# A minibinder for the acidic surface of protoporphyrinogen oxidase

This site on a Bacillaceae protoporphyrinogen oxidase mixes aspartates and glutamates with exposed leucines, valines and aromatic rings. A binder has to cover the nonpolar patches without stranding neighboring carboxylates away from water or a partner.

Target sequence: MKEQLINLTNTEDFAEIYNDLGDVDVCAVAKVLYVSDDYVILANITPNGMYDGFSLMKTETIFQINLDSRYLRKIKKLYITKKQTHMKLELENKNLMEGILDFAYQNKFLILVELLGNANLQGIIKRKEDHILVLSIINQYGEYDGESIFKIEDITSMHIDDEERNCLRLLDFENRE

The starting binder has two helices and a highly charged tail: MERPTRSEKLAFLLEKMEELQEKIEAAKKSGTDDRKLRFYIYQLEKGIKRYEELLNNDDDDDDDRYRYRRR

All structures and binding effects here are computational estimates, untested by experiment. Each trial alters the best design so far and is compared with it. Substitutions are always in the binder and carry forward only where stated.

## The second helix and the tail

Trial 1 is Arg35Lys + Arg65Glu + Tyr66Pro. Arg35, on the second helix, pairs with target Glu153 and Asp154 near target Lys151. In the tail, Arg65 grazes target Val26 and Tyr66 makes a backbone hydrogen bond with target Tyr71. The prediction is essentially unchanged. Lys35 keeps both salt bridges, Glu65 pairs with target Lys74, and Pro66 rests against target Cys27 and Tyr71, without net benefit.

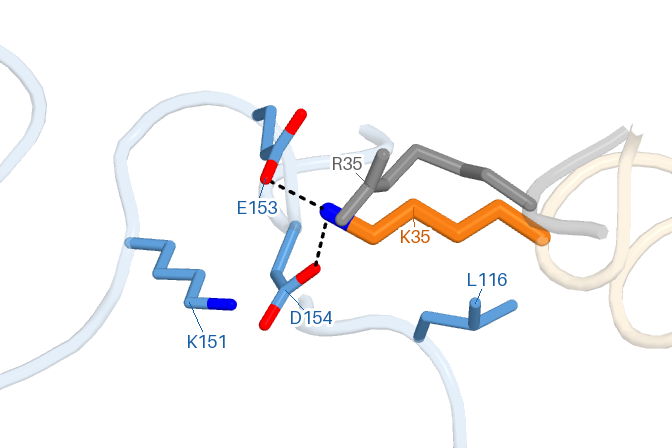
Arg35Lys near target Lys151, Glu153 and Asp154, with the old side chain gray, the new one orange and target residues blue. In every panel, a dashed line is a polar contact in that particular model; the description keeps to bonds found in a majority of the models.

Trial 2 makes Glu2Gln + Arg38Lys. Glu2 has no lasting contact, while Arg38 leans on target Leu116. The score holds level. Gln2 stays free and Lys38 covers the same leucine, probably because either basic residue offers a hydrocarbon stem.

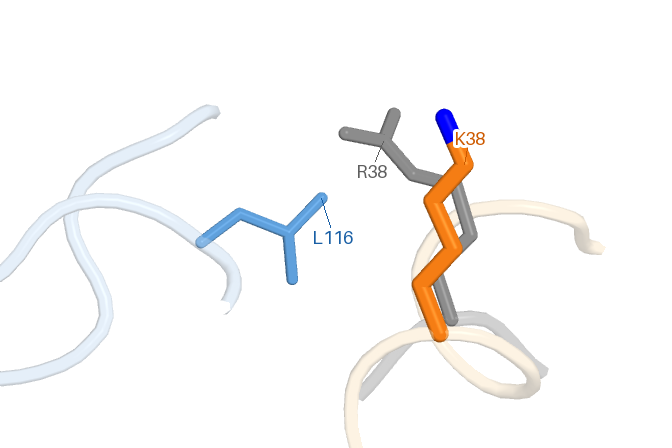
Arg38Lys beside target Leu116.

Trial 3 combines Lys46Arg + Arg65Tyr + Arg69Asn. Lys46 forms a salt bridge with target Asp20, and both tail arginines skim target Val26. The modelled interface is about as good as before. Arg46 preserves the charge pair and reaches target Gly22, while Tyr65 and Asn69 make little contact.

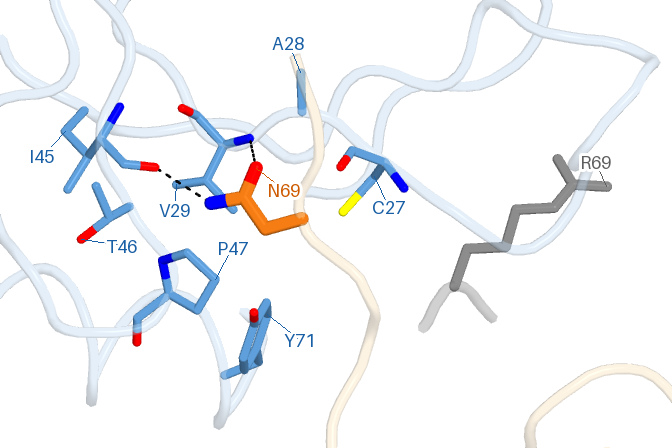
Arg69Asn near target Cys27, Ala28 and Ile45, with the old binder laid onto the new pose.

Trial 4 isolates Tyr66Pro, at the tail residue whose backbone bonds to target Tyr71. It comes out ahead in the prediction and is carried forward. Pro66 only brushes target Val26, so contacts do not explain the gain. Proline's ring restricts the backbone and may usefully limit the tail's freedom.

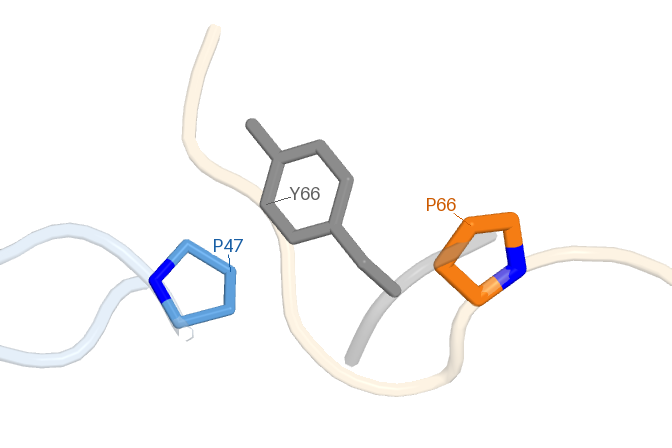
Tyr66Pro near target Pro47.

## The helices along the acidic loop

Trial 5 is Lys16Ala + Glu22Ala + Asp63Ile. Lys16, on the first helix, lies against target Leu21; the other two have no regular partner. The variant is superior by the score, and all three substitutions stay. Ala16 still meets Leu21, now joined by binder Phe12, while Ala22 and Ile63 remain unengaged. A smaller residue may let this patch fit more closely, though no single substitution can be credited.

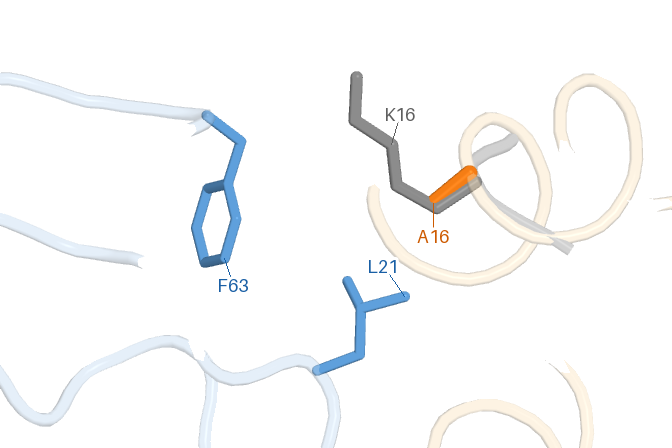
Lys16Ala beside target Leu21 and Phe63.

Trial 6 pairs Lys46Ala + Arg65Lys. Lys46 holds target Asp20, whereas Arg65 is currently free. The modelled interface deteriorates sharply, and the binder cannot be placed reliably. Losing the salt bridge and lysine's long stem is the likelier cause, although two residues change at once.

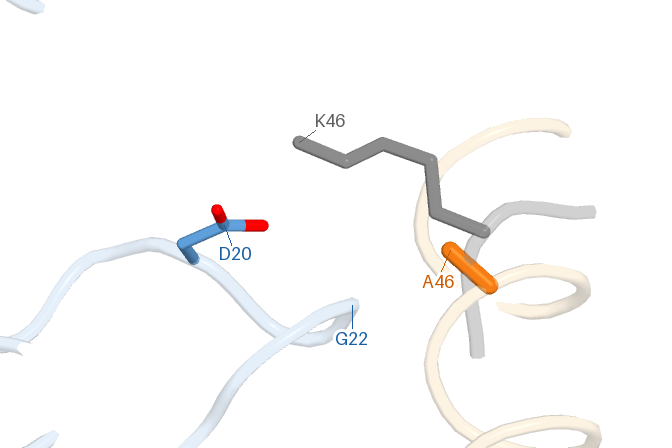
Lys46Ala near target Asp20 and Gly22.

Trial 7 introduces Ala16Tyr + Pro66His. Ala16 touches target Leu21, and Pro66 has no consistent contact. This design falls far behind in the prediction, with no dependable binding arrangement. Tyrosine might crowd Leu21, or histidine might loosen the tail; the two cannot be separated.

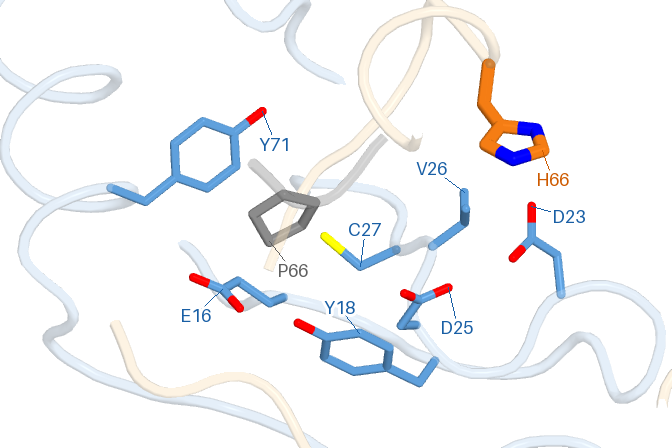
Pro66His near target Tyr18, Cys27 and Tyr71, with the variant laid onto the earlier design's pose.

Trial 8 tests Lys9Glu alone. Lys9, on the first helix, lies across target Val24 and forms a salt bridge with target Asp25. The result is greatly inferior by the score. Glu9 still touches Val24 but sets a negative charge beside Asp25, and binder Arg50 loses its pairing with target Asp23. Turning attraction into repulsion probably accounts for the drop.

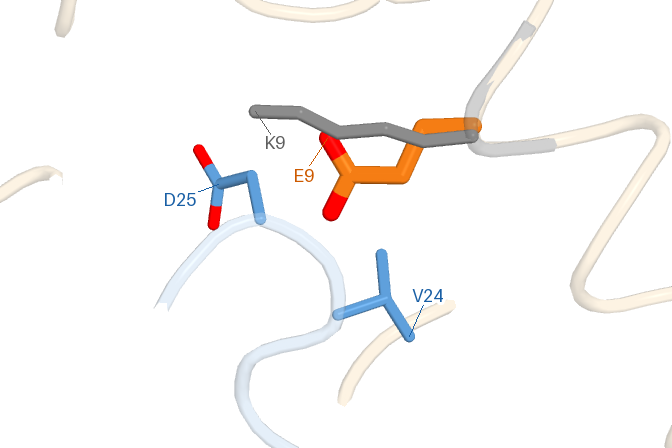
Lys9Glu beside target Val24 and Asp25.

## The ends of the second helix and their neighbors

Trial 9 is Arg35His + Arg65Glu + Arg70Ile. Arg35 bridges target Glu153 and Asp154, while neither tail arginine has a steady partner. The variant comes out behind in the prediction. His35 offers hydrogen bonds in place of both salt bridges, Glu65 again finds target Lys74, and Ile70 is free. A mostly neutral histidine plausibly suits this acidic pair less well than arginine or lysine, but it is not tested alone.

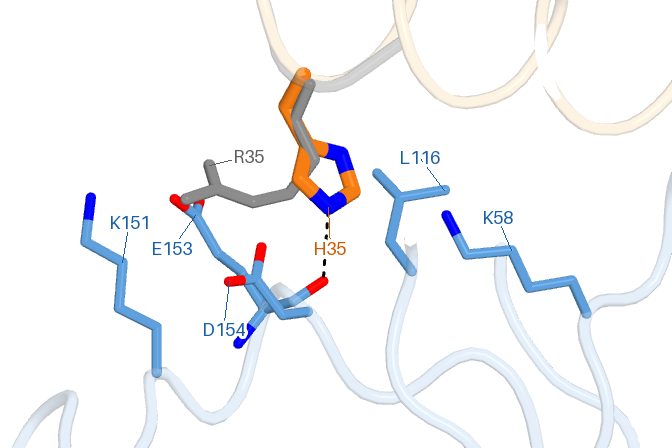
Arg35His near target Lys151, Glu153 and Asp154.

Trial 10 makes Arg50Gly + Glu53Leu + Arg71Glu. Arg50 touches target Gly22 and pairs with target Asp23, Glu53 is unengaged, and Arg71 grazes the surface around target His159. The modelled interface improves, and the set is retained. Gly50 barely meets the loop and Glu71 is free, but Leu53 settles against Asp23. Binder Lys46 gains a backbone hydrogen bond with Gly22 and, like binder Leu13, reaches target Leu21. A closer approach to the loop may outweigh the lost salt bridge.

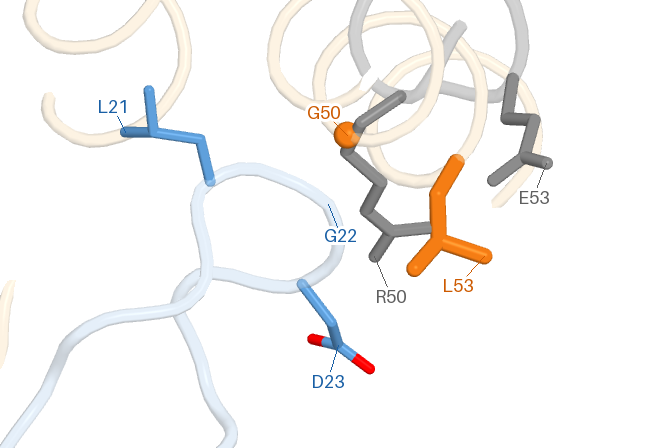
Arg50Gly + Glu53Leu along target Leu21, Gly22 and Asp23.

## The amino terminus and the wider contact surface

Trial 11 combines Arg3Trp + Leu13Tyr. Arg3 pairs with target Glu16 and hydrogen-bonds to target Tyr18; Leu13 nestles against target Leu21 and Val24. The design is inferior by the score. Trp3 only skims Tyr18. Tyr13 hydrogen-bonds to the loop backbone, but binder Lys46 loses its backbone bond and binder Leu53 its contact. The larger ring may prop the loop away, though losing Arg3 could contribute.

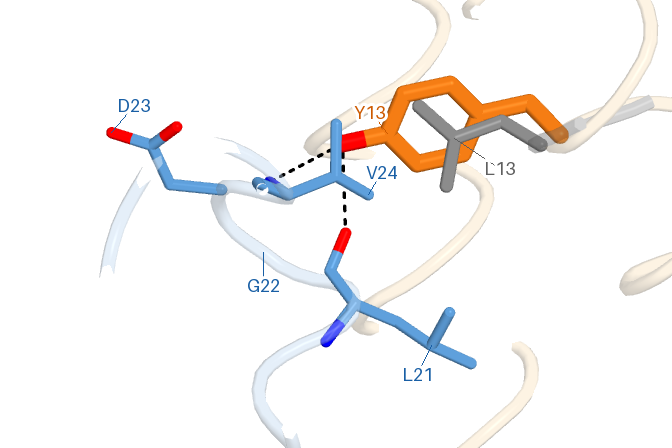
Leu13Tyr against target Leu21 through Val24.

Trial 12 is Arg65Lys alone, with Arg65 now resting on target Tyr71. The prediction hardly moves. Lys65 has no lasting partner, suggesting that this contact is dispensable and that Lys46Ala drove the loss in trial 6.

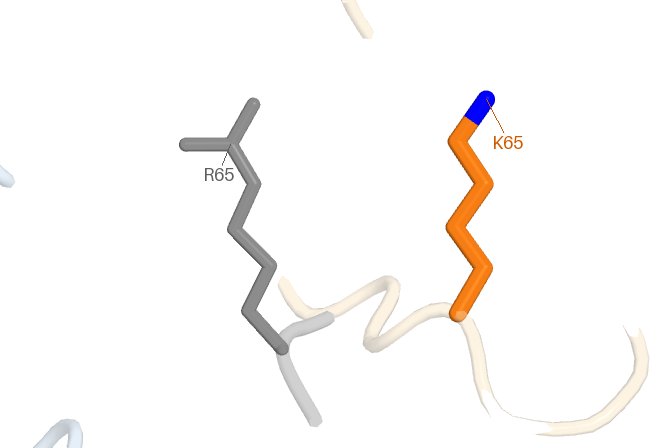
Arg65Lys with the old binder laid onto the new pose and no target residue close enough to draw.

Trial 13 introduces Ser30Ala + Asp34Pro + Arg38Met. Only Arg38 touches the target, at Leu116. The score is about the same. Ala30 and Pro34 remain off the interface and Met38 keeps the leucine contact, which apparently needs no charge.

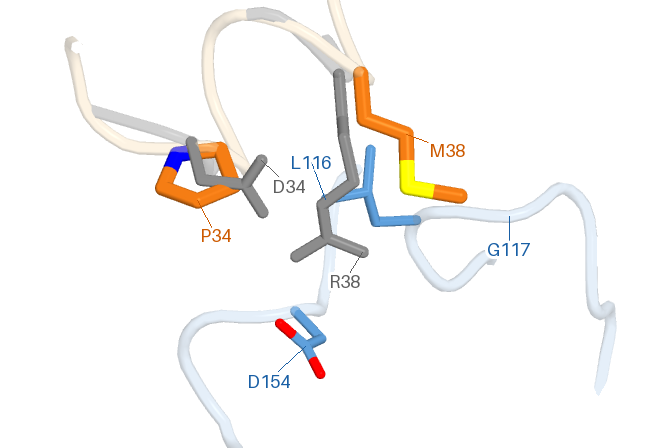
Arg38Met + Asp34Pro near target Leu116, Gly117 and Asp154.

Trial 14 makes Arg3His + Tyr42Gln. Arg3 engages target Glu16 and Tyr18, and Tyr42, on the second helix, hydrogen-bonds to target Glu114. The variant draws level in the prediction. His3 lets go, while Gln42 bonds to target Glu114, Asn118 and the Leu115 backbone. Binder Lys46 switches from target Asp20 to Glu114. Gains and losses may cancel, or these particular contacts may matter little.

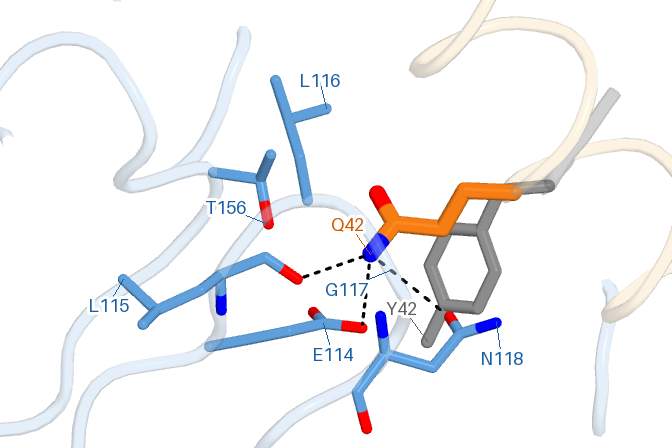
Tyr42Gln among target Glu114, Leu115 and Asn118.

Trial 15 tries Tyr42Val, removing the ring and hydroxyl that meet target Glu114. The score shows no real change. Val42 touches target Gly117, and binder Lys46 again leaves target Asp20. Neither the tyrosine's hydrogen bond nor that exact charge pair seems essential.

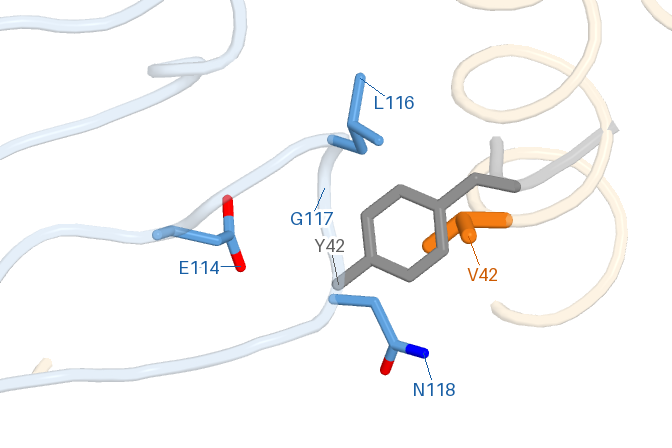
Tyr42Val near target Glu114 and Gly117.

## The tail against the strands

Trial 16 is Met1Leu + Gly47Trp + Pro66Lys. Met1 touches target Asn66 and Ser69, Gly47 grazes target Leu21, and Pro66 now sits against target Glu16, Tyr18, Cys27 and Tyr71. The modelled interface deteriorates severely and the binder shifts. Leu1 is free, Trp47 presses on Leu21, and Lys66 moves to target Asp52, Asp162 and Glu164. Binder Leu13 loses target Val24. Tryptophan's bulk or the missing proline could be responsible, and the new salt bridges do not compensate.

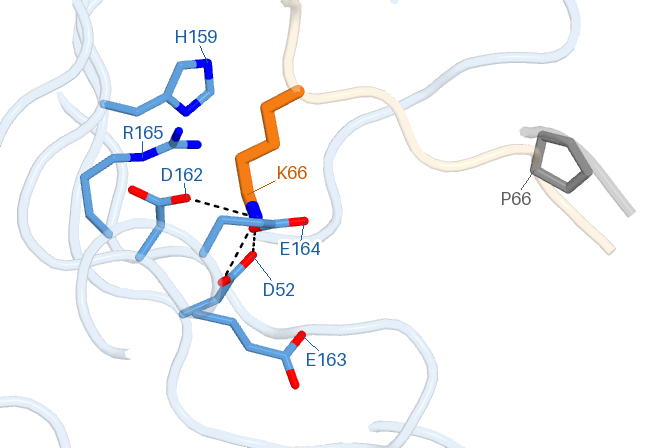
Pro66Lys near target Asp52, Asp162 and Glu164, with the old binder laid onto the new pose.

Trial 17 pairs Arg65Glu + Arg69Ile, whose original side chains rest on target Tyr71 and Val26, respectively. It comes out ahead in the prediction, and both are kept. Glu65 pairs with target Lys74. Ile69 covers target Val26, Cys27 and Ala28 and makes a backbone hydrogen bond with Cys27, while binder Tyr68 and Arg70 gain target Ile45 and Asn44. Isoleucine favors extended backbones and may seat the tail along this strand. Glu65 made the same salt bridge in two earlier combinations without an overall gain, which hints at Ile69 but does not isolate it.

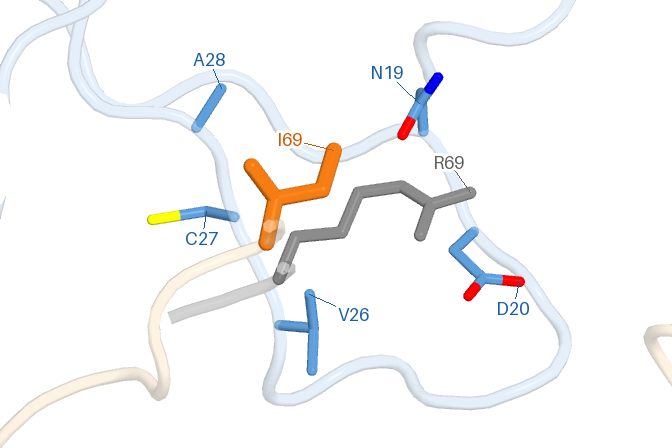
Arg69Ile beside target Val26, Cys27 and Ala28.

## What the target wants

The best design overall accumulates trials 4, 5, 10 and 17. It is far superior to the start by the score, and its interface is confidently modelled.

Final sequence: MERPTRSEKLAFLLEAMEELQAKIEAAKKSGTDDRKLRFYIYQLEKGIKGYELLLNNDDDDDIDEPRYIRE

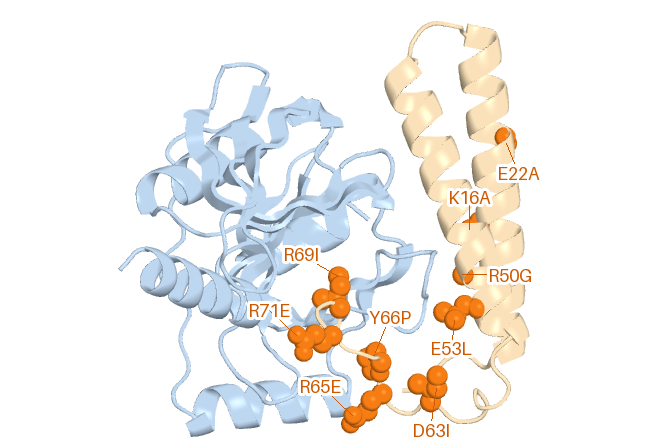
The final complex, with the target pale blue, the binder pale orange and side chains that differ from the start as orange spheres.

The predictions favor positive binder residues facing the target's acids: lysine at 9 for Asp25, and lysine or arginine at 35 for Glu153 and Asp154 and at 46 near Asp20. Binder Phe12 and Leu13 cover target Leu21 and Val24, while binder Phe39, never varied, lies against target Lys58, Glu60, Thr61 and Leu116. Around the acidic loop, the favored designs have small residues at binder positions 16, 47 and 50, and leucine at 53. Binder positions 38 and 42 tolerate varied chemistry.

In the tail, the models favor Pro66, and Glu65 together with Ile69. Binder Arg67 and Ile69 bond to the target backbone, and binder Tyr68 and Arg70 reach target Asp52.

The clearest thing to avoid is negative charge at binder position 9. With less certainty, because they come in combinations, the predictions also disfavor alanine at 46, histidine at 35, large aromatics at 13, 16 or 47, and replacing Pro66.